Mutating a minibinder against an archaeal PRC-barrel protein

The target is a PRC-barrel domain-containing protein from Archaea, possibly a single domain of it.

Target sequence: MSAVNPTVFHMLERLVGKRVLAVINRDFGYEGLLAVVSHEPPGVWLTESEAVILRSTVVSPIPQIVNREPKGDIFLHLDAIQRLESVSEGKPSARR

Starting binder sequence: HKKELFLIITIDLTKNGLVANINPYSEEELKKAGRNPMSADEVIEFLEELAEDSENDEKIKEFAKERLKIIKEAMKKLEEEQ

Predicted starting complex, target first:
Amino acid sequence: MSAVNPTVFHMLERLVGKRVLAVINRDFGYEGLLAVVSHEPPGVWLTESEAVILRSTVVSPIPQIVNREPKGDIFLHLDAIQRLESVSEGKPSARR
Amino acid sequence: HKKELFLIITIDLTKNGLVANINPYSEEELKKAGRNPMSADEVIEFLEELAEDSENDEKIKEFAKERLKIIKEAMKKLEEEQ
Repeated sequence: MSAVNPTVFHMLERLVGKRVLAVINRDFGYEGLLAVVSHEPPGVWLTESEAVILRSTVVSPIPQIVNREPKGDIFLHLDAIQRLESVSEGKPSARR
Repeated sequence: HKKELFLIITIDLTKNGLVANINPYSEEELKKAGRNPMSADEVIEFLEELAEDSENDEKIKEFAKERLKIIKEAMKKLEEEQ
């Protein structure tokens, strides 16, 4: 079992309540609200999540999300995640 | 098309570390990419909260202070280019 840097857990905890994109691999991830950080097993709970398909191209300055599928609540083990990226809280008016 | 600065704070689990990427994007580029990174205003607010919370790890506070300096310098440069 690899040890997770305590600073990483600390930062994950500071992201609770915010939206994140959890990248599983080059082509796939989940975007959702980071609701809970678990230490045992080490992982994160995302709510209101969407599975996303990622496309990386040399012409795009940022990897593209080319598809979204709602998945609700999901637990992701940290071993399955390459990285978590911050996402804007969104636009409140777009919720209507 | 006017570009604004956006930041992606990344927890890189393959390297067990923190990264922040600060890049200018236009609204058209972000819409085409389907991405919604934190704007400069959101980033500054988040980093100030990290830097000012006495309960945060010193490494996190140092990360926040360094990135605040970098984003403020990048904002100045972007304004000068436009």

All structures and binding effects described here are predicted by computation, and none has been measured.

1. D12R, L13V and N16G together are predicted to be deleterious. The shorter Val13 gives up Leu13's packing on target Leu78 and Ile81 and its backbone pairing with Gln82. Gly16 loses Asn16's contacts with target Val4 and Asn5, while position 12 stays peripheral. Either loss could account for the result, and the starting design remains the parent sequence.

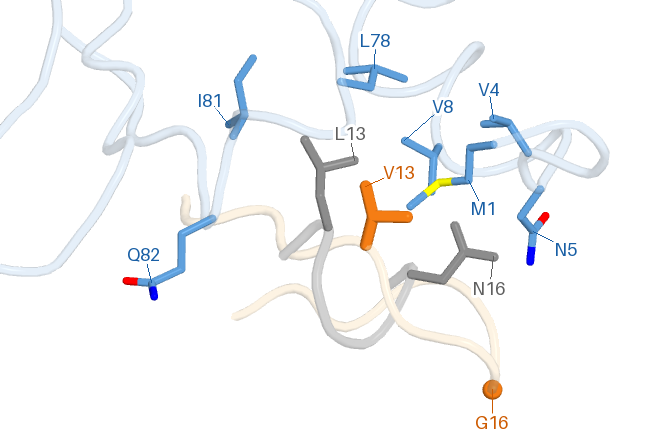
L13V and N16G near target Val4, Asn5, Leu78, Ile81 and Gln82, with old side chains in gray, new ones in orange and target residues in blue. Throughout, dashed lines are the polar contacts of just the one model drawn; the text counts only contacts that most of the models share.

2. The calculation disfavors I9Q with M38Q. Gln9, in the binder's first strand, keeps its backbone bonds to target Ser86, and Gln38 adds loop contacts with target Ser86 through Ser88. However, binder Ile11 loses target Val8 and Leu12, and binder Leu13 loses target Leu78. The polar gains may not repay this hydrophobic packing.

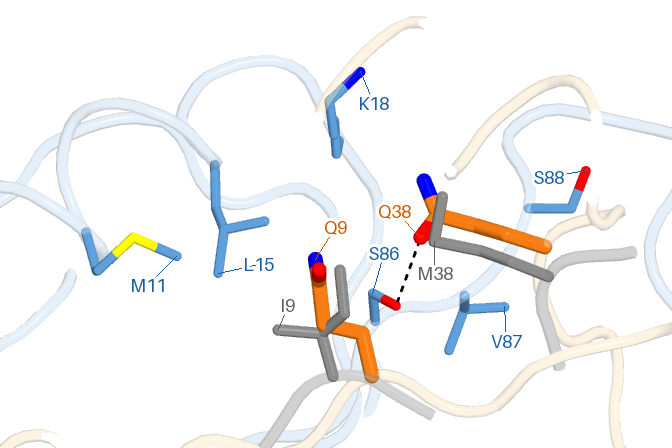
I9Q and M38Q with target Met11, Leu15, Ser86, Val87 and Ser88.

3. A33L is expected to enhance affinity. In the binder's first helix, Ala33 packs on target Gln64 and forms a backbone hydrogen bond with Ile65. Leucine preserves this arrangement and also reaches target Ser60 and Ile62, probably burying more nonpolar surface. The variant becomes the parent sequence.

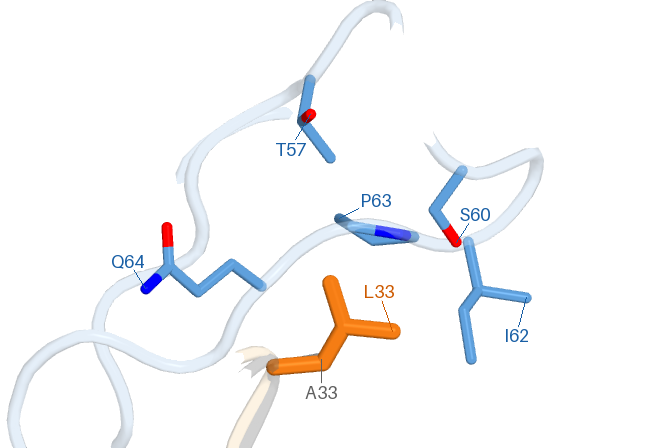
A33L beside target Ser60, Ile62 and Gln64.

4. Combining I11V, L30Y and N56Y is predicted to be strongly deleterious. Binder Ile11 fills a hydrophobic patch of target Val8, Met11, Leu12 and Leu15, but valine, one carbon smaller, packs only on Met11. Binder Tyr56 lies against target His10 and Arg14 without asparagine's hydrogen bonds, and Tyr30 adds little. The underfilled patch is a plausible cause, though it is not isolated.

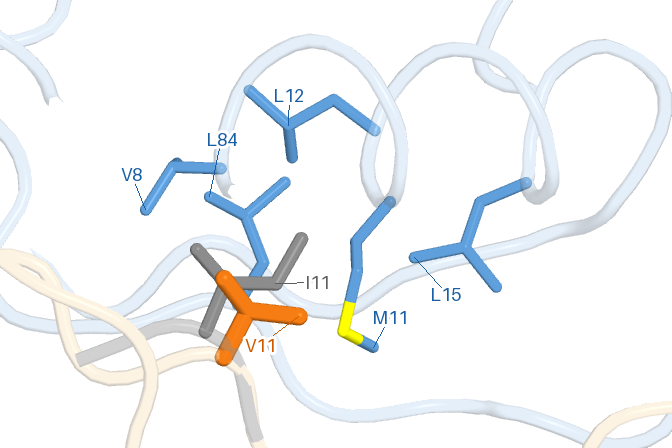
I11V among target Val8, Met11, Leu12, Leu15 and Leu84.

5. E42N, D57Q and I60V are jointly expected to reduce affinity. Binder Asn42 loses glutamate's hydrogen bonds to target Ser88 and Glu89. Gln57 still bonds to target Thr7 but no longer to His10. Val60, in the binder's third helix, only grazes the target surface of Thr7, His10 and Met11 that isoleucine covers. The shorter side chains seem to lack reach.

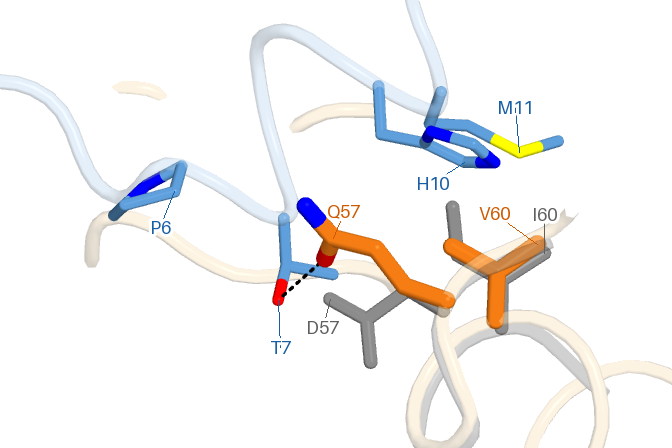
D57Q and I60V facing target Pro6, Thr7, His10 and Met11.

6. T10Y with T14H is heavily disfavored by the calculation. Binder Tyr10 contacts target Arg83 and Glu85 just as threonine does, so its ring finds no new partner. Binder His14 still rests on target Gln82 but loses the backbone hydrogen bond, suggesting that the pairing frays where the first strand ends.

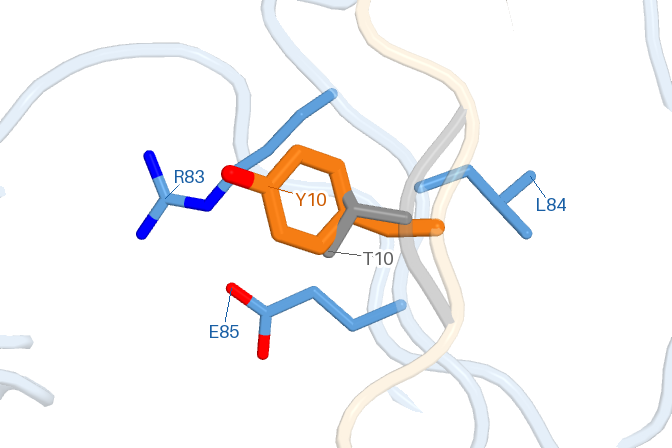
T10Y beside target Arg83, Leu84 and Glu85.

7. The pair D41E and I60L is predicted to be beneficial. Binder position 41 has no lasting target contact either way, and Leu60 covers target Thr7, His10 and Met11 as isoleucine does. The contacts do not explain the gain, although both new residues generally suit helices better. Both mutations join A33L in the parent sequence.

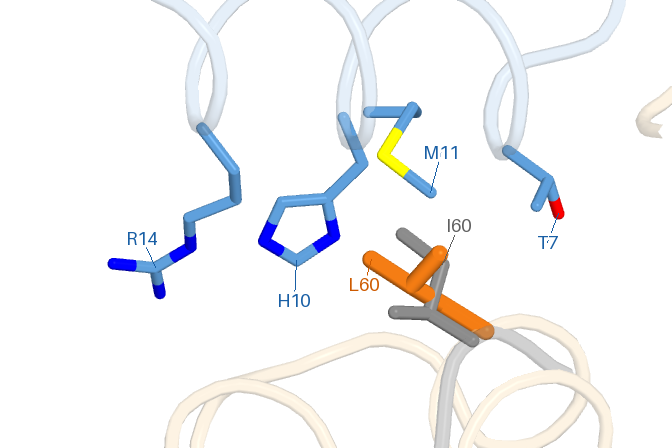
I60L against target Thr7, His10, Met11 and Arg14.

8. N36K is expected to reduce affinity sharply. This binder loop residue keeps its backbone bond with target Ser88 but loses asparagine's hydrogen bond to Gly90 and its packing on Pro92. Binder Tyr25 and Lys32 also lose contacts with target Ser60, Ile62 and Gln64. Asparagine may support a loop shape that positions its neighbors.

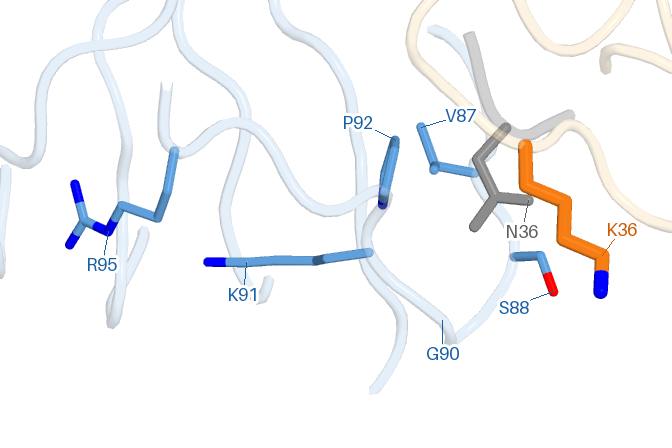
N36K near target Ser88, Gly90, Lys91 and Pro92.

9. The calculation strongly disfavors D12T with N56P. Binder position 12 remains marginal, while Pro56 drops asparagine's hydrogen bond to target Arg14. Binder Ile8 and Ile11 lose hydrophobic contacts too. Proline restricts the backbone and may distort its loop, but the effect of Thr12 cannot be separated.

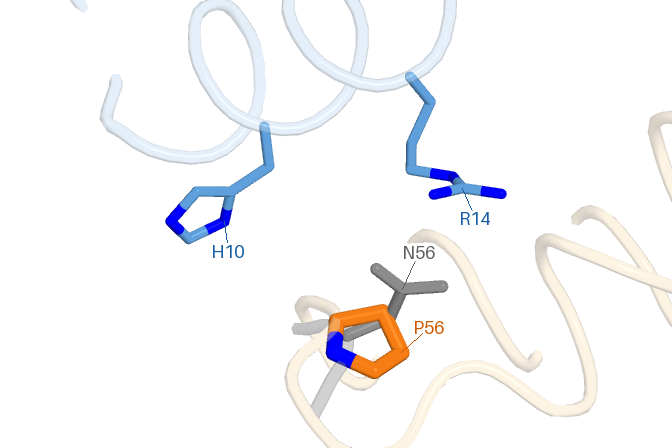
N56P near target His10 and Arg14.

10. D12N, Y25Q and R35K are predicted to be highly deleterious as a set. No reliable binding arrangement emerges, so only the parent sequence offers clues. There, binder Tyr25 contacts target Ser60 and Ile62, while Arg35 packs on target Ile62 and Ile65, bonds to the Pro63 backbone and forms a salt bridge with Glu85. Lysine keeps the charge but lacks arginine's flat, multi-donor tip, which may matter here.

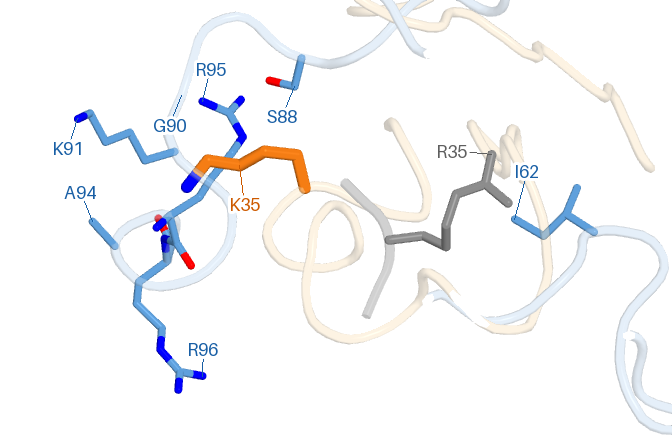
R35K, with the variant laid onto the earlier design's pose, near target Ile62, Ser88 and Gly90.

11. A large drop in affinity is expected from I8A, E27Q and E55D. Binder positions 27 and 55 stay away from the target. Ile8 packs on target Ile62 and Glu85, whereas alanine hardly reaches the surface. That lost bulk is the likeliest explanation, though indirect effects of the other mutations remain possible.

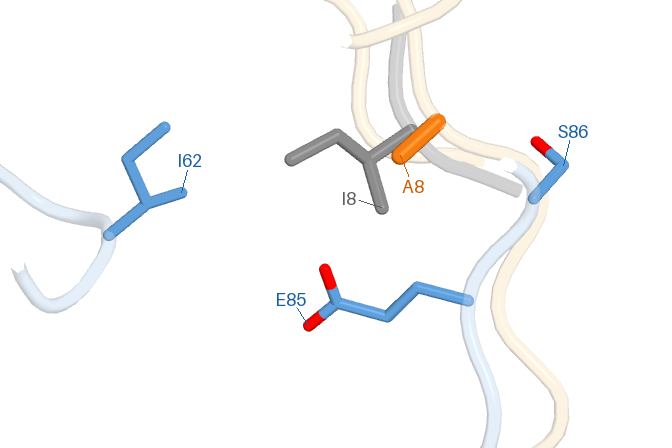
I8A with target Ile62, Glu85 and Ser86.

12. T10I, G17K and N56D together are favored by the calculation. Binder Thr10 packs only on target Arg83, but Ile10 reaches target Met11, Leu15, Glu85 and Ser86 and pairs with the Leu84 backbone. The strand appears to shift register, with binder Ile8 replacing Ile9 as the backbone partner of target Ser86 and binder Leu7 joining in. Lys17 remains peripheral, and Asp56 gives up the bond to target Arg14. Burial of Ile10 is a plausible but unisolated cause, and all three mutations enter the parent sequence.

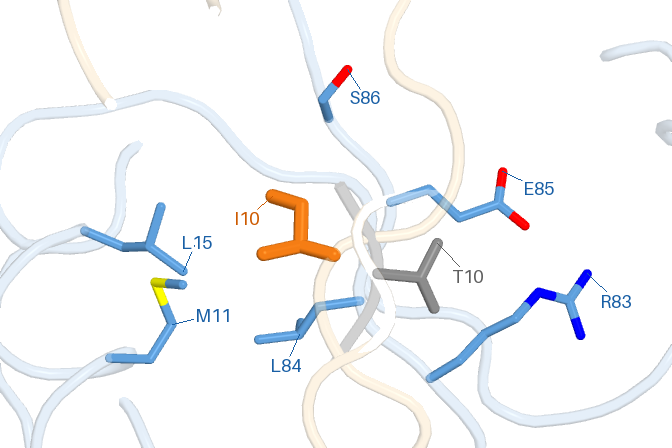
T10I with target Met11, Leu15 and Arg83 through Ser86.

13. I8V, I10R and L33K are predicted to be severely deleterious in combination. Binder Arg10 leaves target Met11 and Leu15, gaining a salt bridge with Glu85 but approaching the like-charged Arg83. Val8 loses target Ile62, and the earlier strand pairing returns. Lys33 adds hydrogen bonds to target Ser60 and Ile62, yet the new polar contacts apparently cannot replace nonpolar burial.

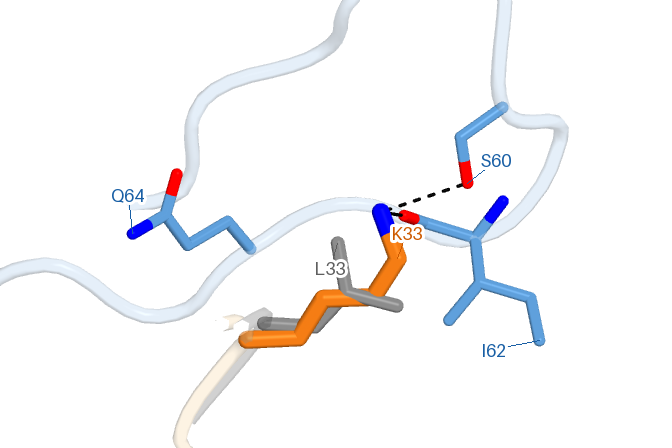
L33K beside target Ser60, Ile62 and Gln64.

14. N16I with N36I is expected to lower affinity greatly. Binder Asn16 hydrogen-bonds to the backbone of target Ala3 and Asn5, which an isoleucine side chain cannot do; Ile16 packs on target Thr7, Val8 and Met11 instead. Ile36 keeps the backbone bond with target Ser88, but the first strand reverts to its earlier pairing. Hydrophobicity alone seems a poor substitute for these asparagines.

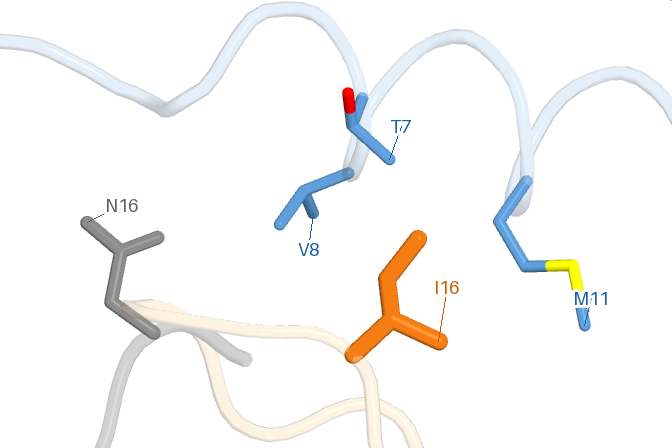
N16I, with the old binder laid onto the new pose, near target Thr7, Val8 and Met11.

15. The calculation weighs heavily against I8Y, R35Q and F46Y, and yields no dependable pose. In the parent sequence, binder Ile8 and Arg35 both pack on target Ile62, and Phe46 lies on target Met11, Arg14, Leu15 and Lys18. Glutamine cannot keep Arg35's salt bridge with target Glu85, and either tyrosine could crowd its site, but these explanations are tentative.

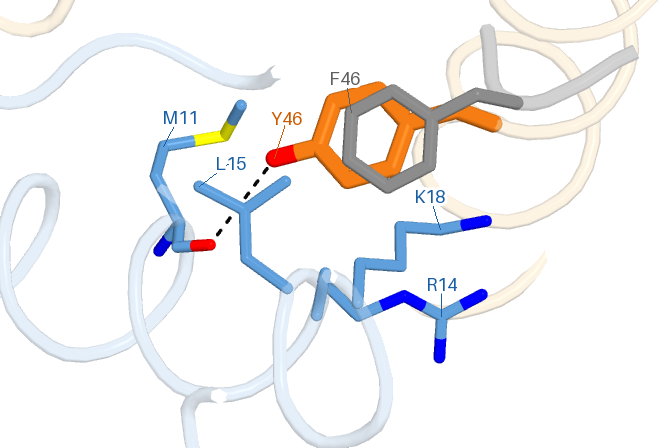
F46Y with target Met11, Arg14, Leu15 and Lys18.

16. L13E alone is predicted to be strongly deleterious. Binder Leu13 packs on target Ile81 and pairs with the Gln82 backbone, whereas glutamate does neither and merely brushes target Ser2. Binder Ile8 also loses target Ile62 and Ser86. A charge is probably too costly to bury here, and avoiding it may displace the strand.

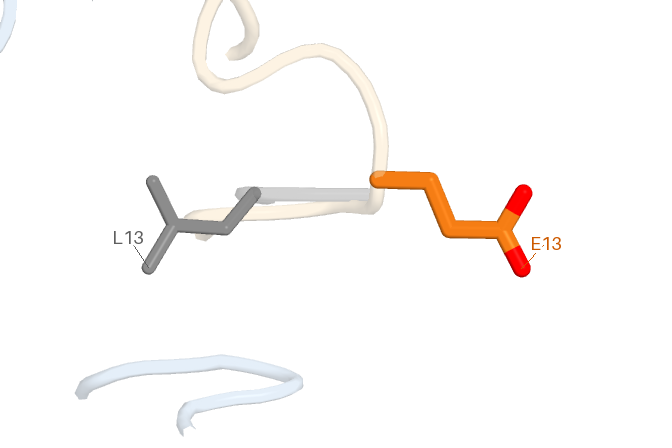
L13E, with the old binder laid onto the new pose and no target residue close enough to be drawn.

17. M38I is expected to cause a large loss of affinity. Binder Met38 packs on target Ser86 and bonds to it through the backbone, while Ile38 touches Ser88 instead. The first strand again returns to its earlier pairing. Flexible, unbranched methionine may fit this junction better than isoleucine, which branches next to the backbone.

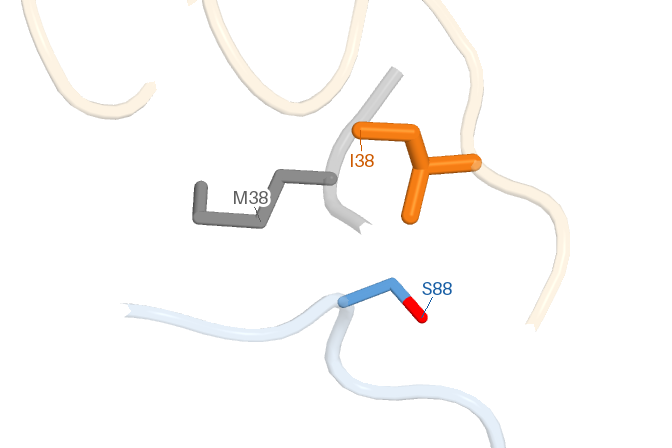
M38I, with the old binder laid onto the new pose, beside target Ser88.

18. I8R, M38F and L50V are disfavored as a group. Binder Arg8 keeps packing on target Ile62 and gains a salt bridge with Glu85, but loses its backbone bond with Ser86. Phe38 moves from target Ser86 to Gly90, Lys91 and Pro92, and Val50, in the binder's second helix, withdraws from target Met11. These losses seem to outweigh the added charge pair.

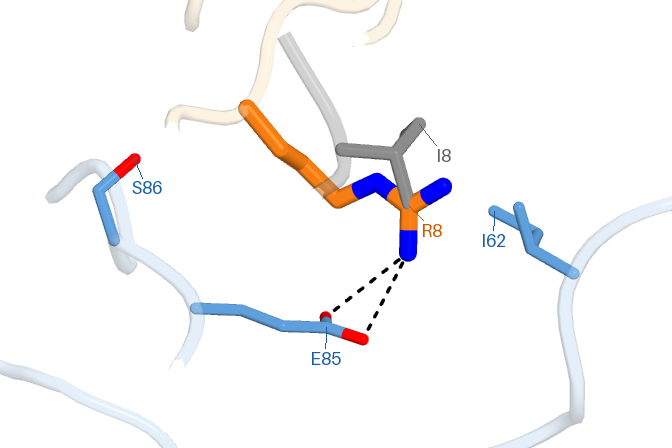
I8R with target Ile62, Glu85 and Ser86.

19. L18M, Y25P and F46Y are predicted to be very deleterious together. Binder Met18 keeps target Met11 but loses leucine's contacts with Thr7 and Val8. Tyr46 bonds to the target Met11 backbone at the expense of packing on Met11 and Lys18. Pro25 still touches target Ile62, though proline may disrupt the binder's third strand. The blame cannot be apportioned.

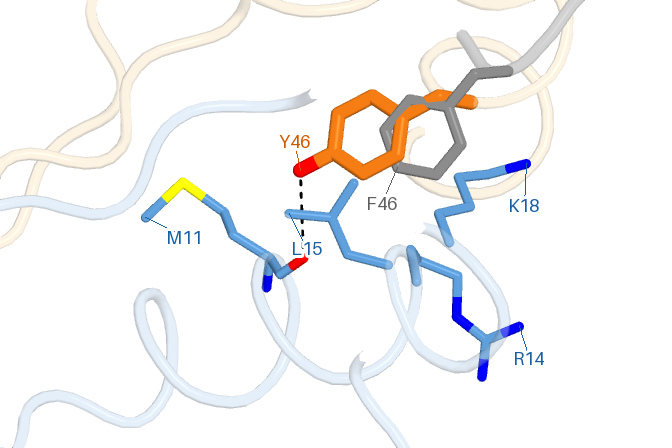
F46Y against target Met11, Arg14, Leu15 and Lys18.

The best design is variant 12, which carries T10I, G17K, A33L, D41E, N56D and I60L. It is strongly favored over the starting design, and its interface is predicted with confidence.

Final binder sequence: HKKELFLIIIIDLTKNKLVANINPYSEEELKKLGRNPMSAEEVIEFLEELAEDSEDDEKLKEFAKERLKIIKEAMKKLEEEQ

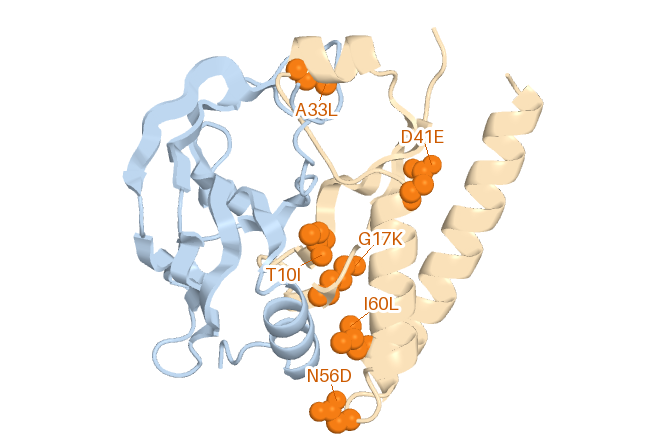
The final complex, with the target in pale blue, the binder in pale orange and side chains that differ from the start as orange spheres.

The predictions favor a binder that pairs its backbone with target Gln82, Leu84 and Ser86 and covers the neighboring hydrophobic surface. Binder Ile10, Ile11, Leu18, Phe46, Leu50 and Leu60 surround target Met11, while Leu13 meets target Ile81. Around target Ile62, the calculations prefer sizable nonpolar groups at binder positions 8 and 33, with Tyr25 alongside. Leu33 is the only gain isolated by a single mutation.

At the edges, the favored design uses specific polar groups: binder Asn16 for the target's N-terminal backbone, Arg35 for target Glu85, Glu42 for Ser88, Asp53 for Arg14, and Asp57 for Thr7 and His10. Binder Asn36 and Met38 are best kept beside target Ser86 through Ser88, since single replacements at either position are strongly disfavored. The predictions argue against a charge at binder position 13 and, less directly, against shrinking buried side chains, placing proline near the interface, or trading hydrophobic packing for extra polar contacts.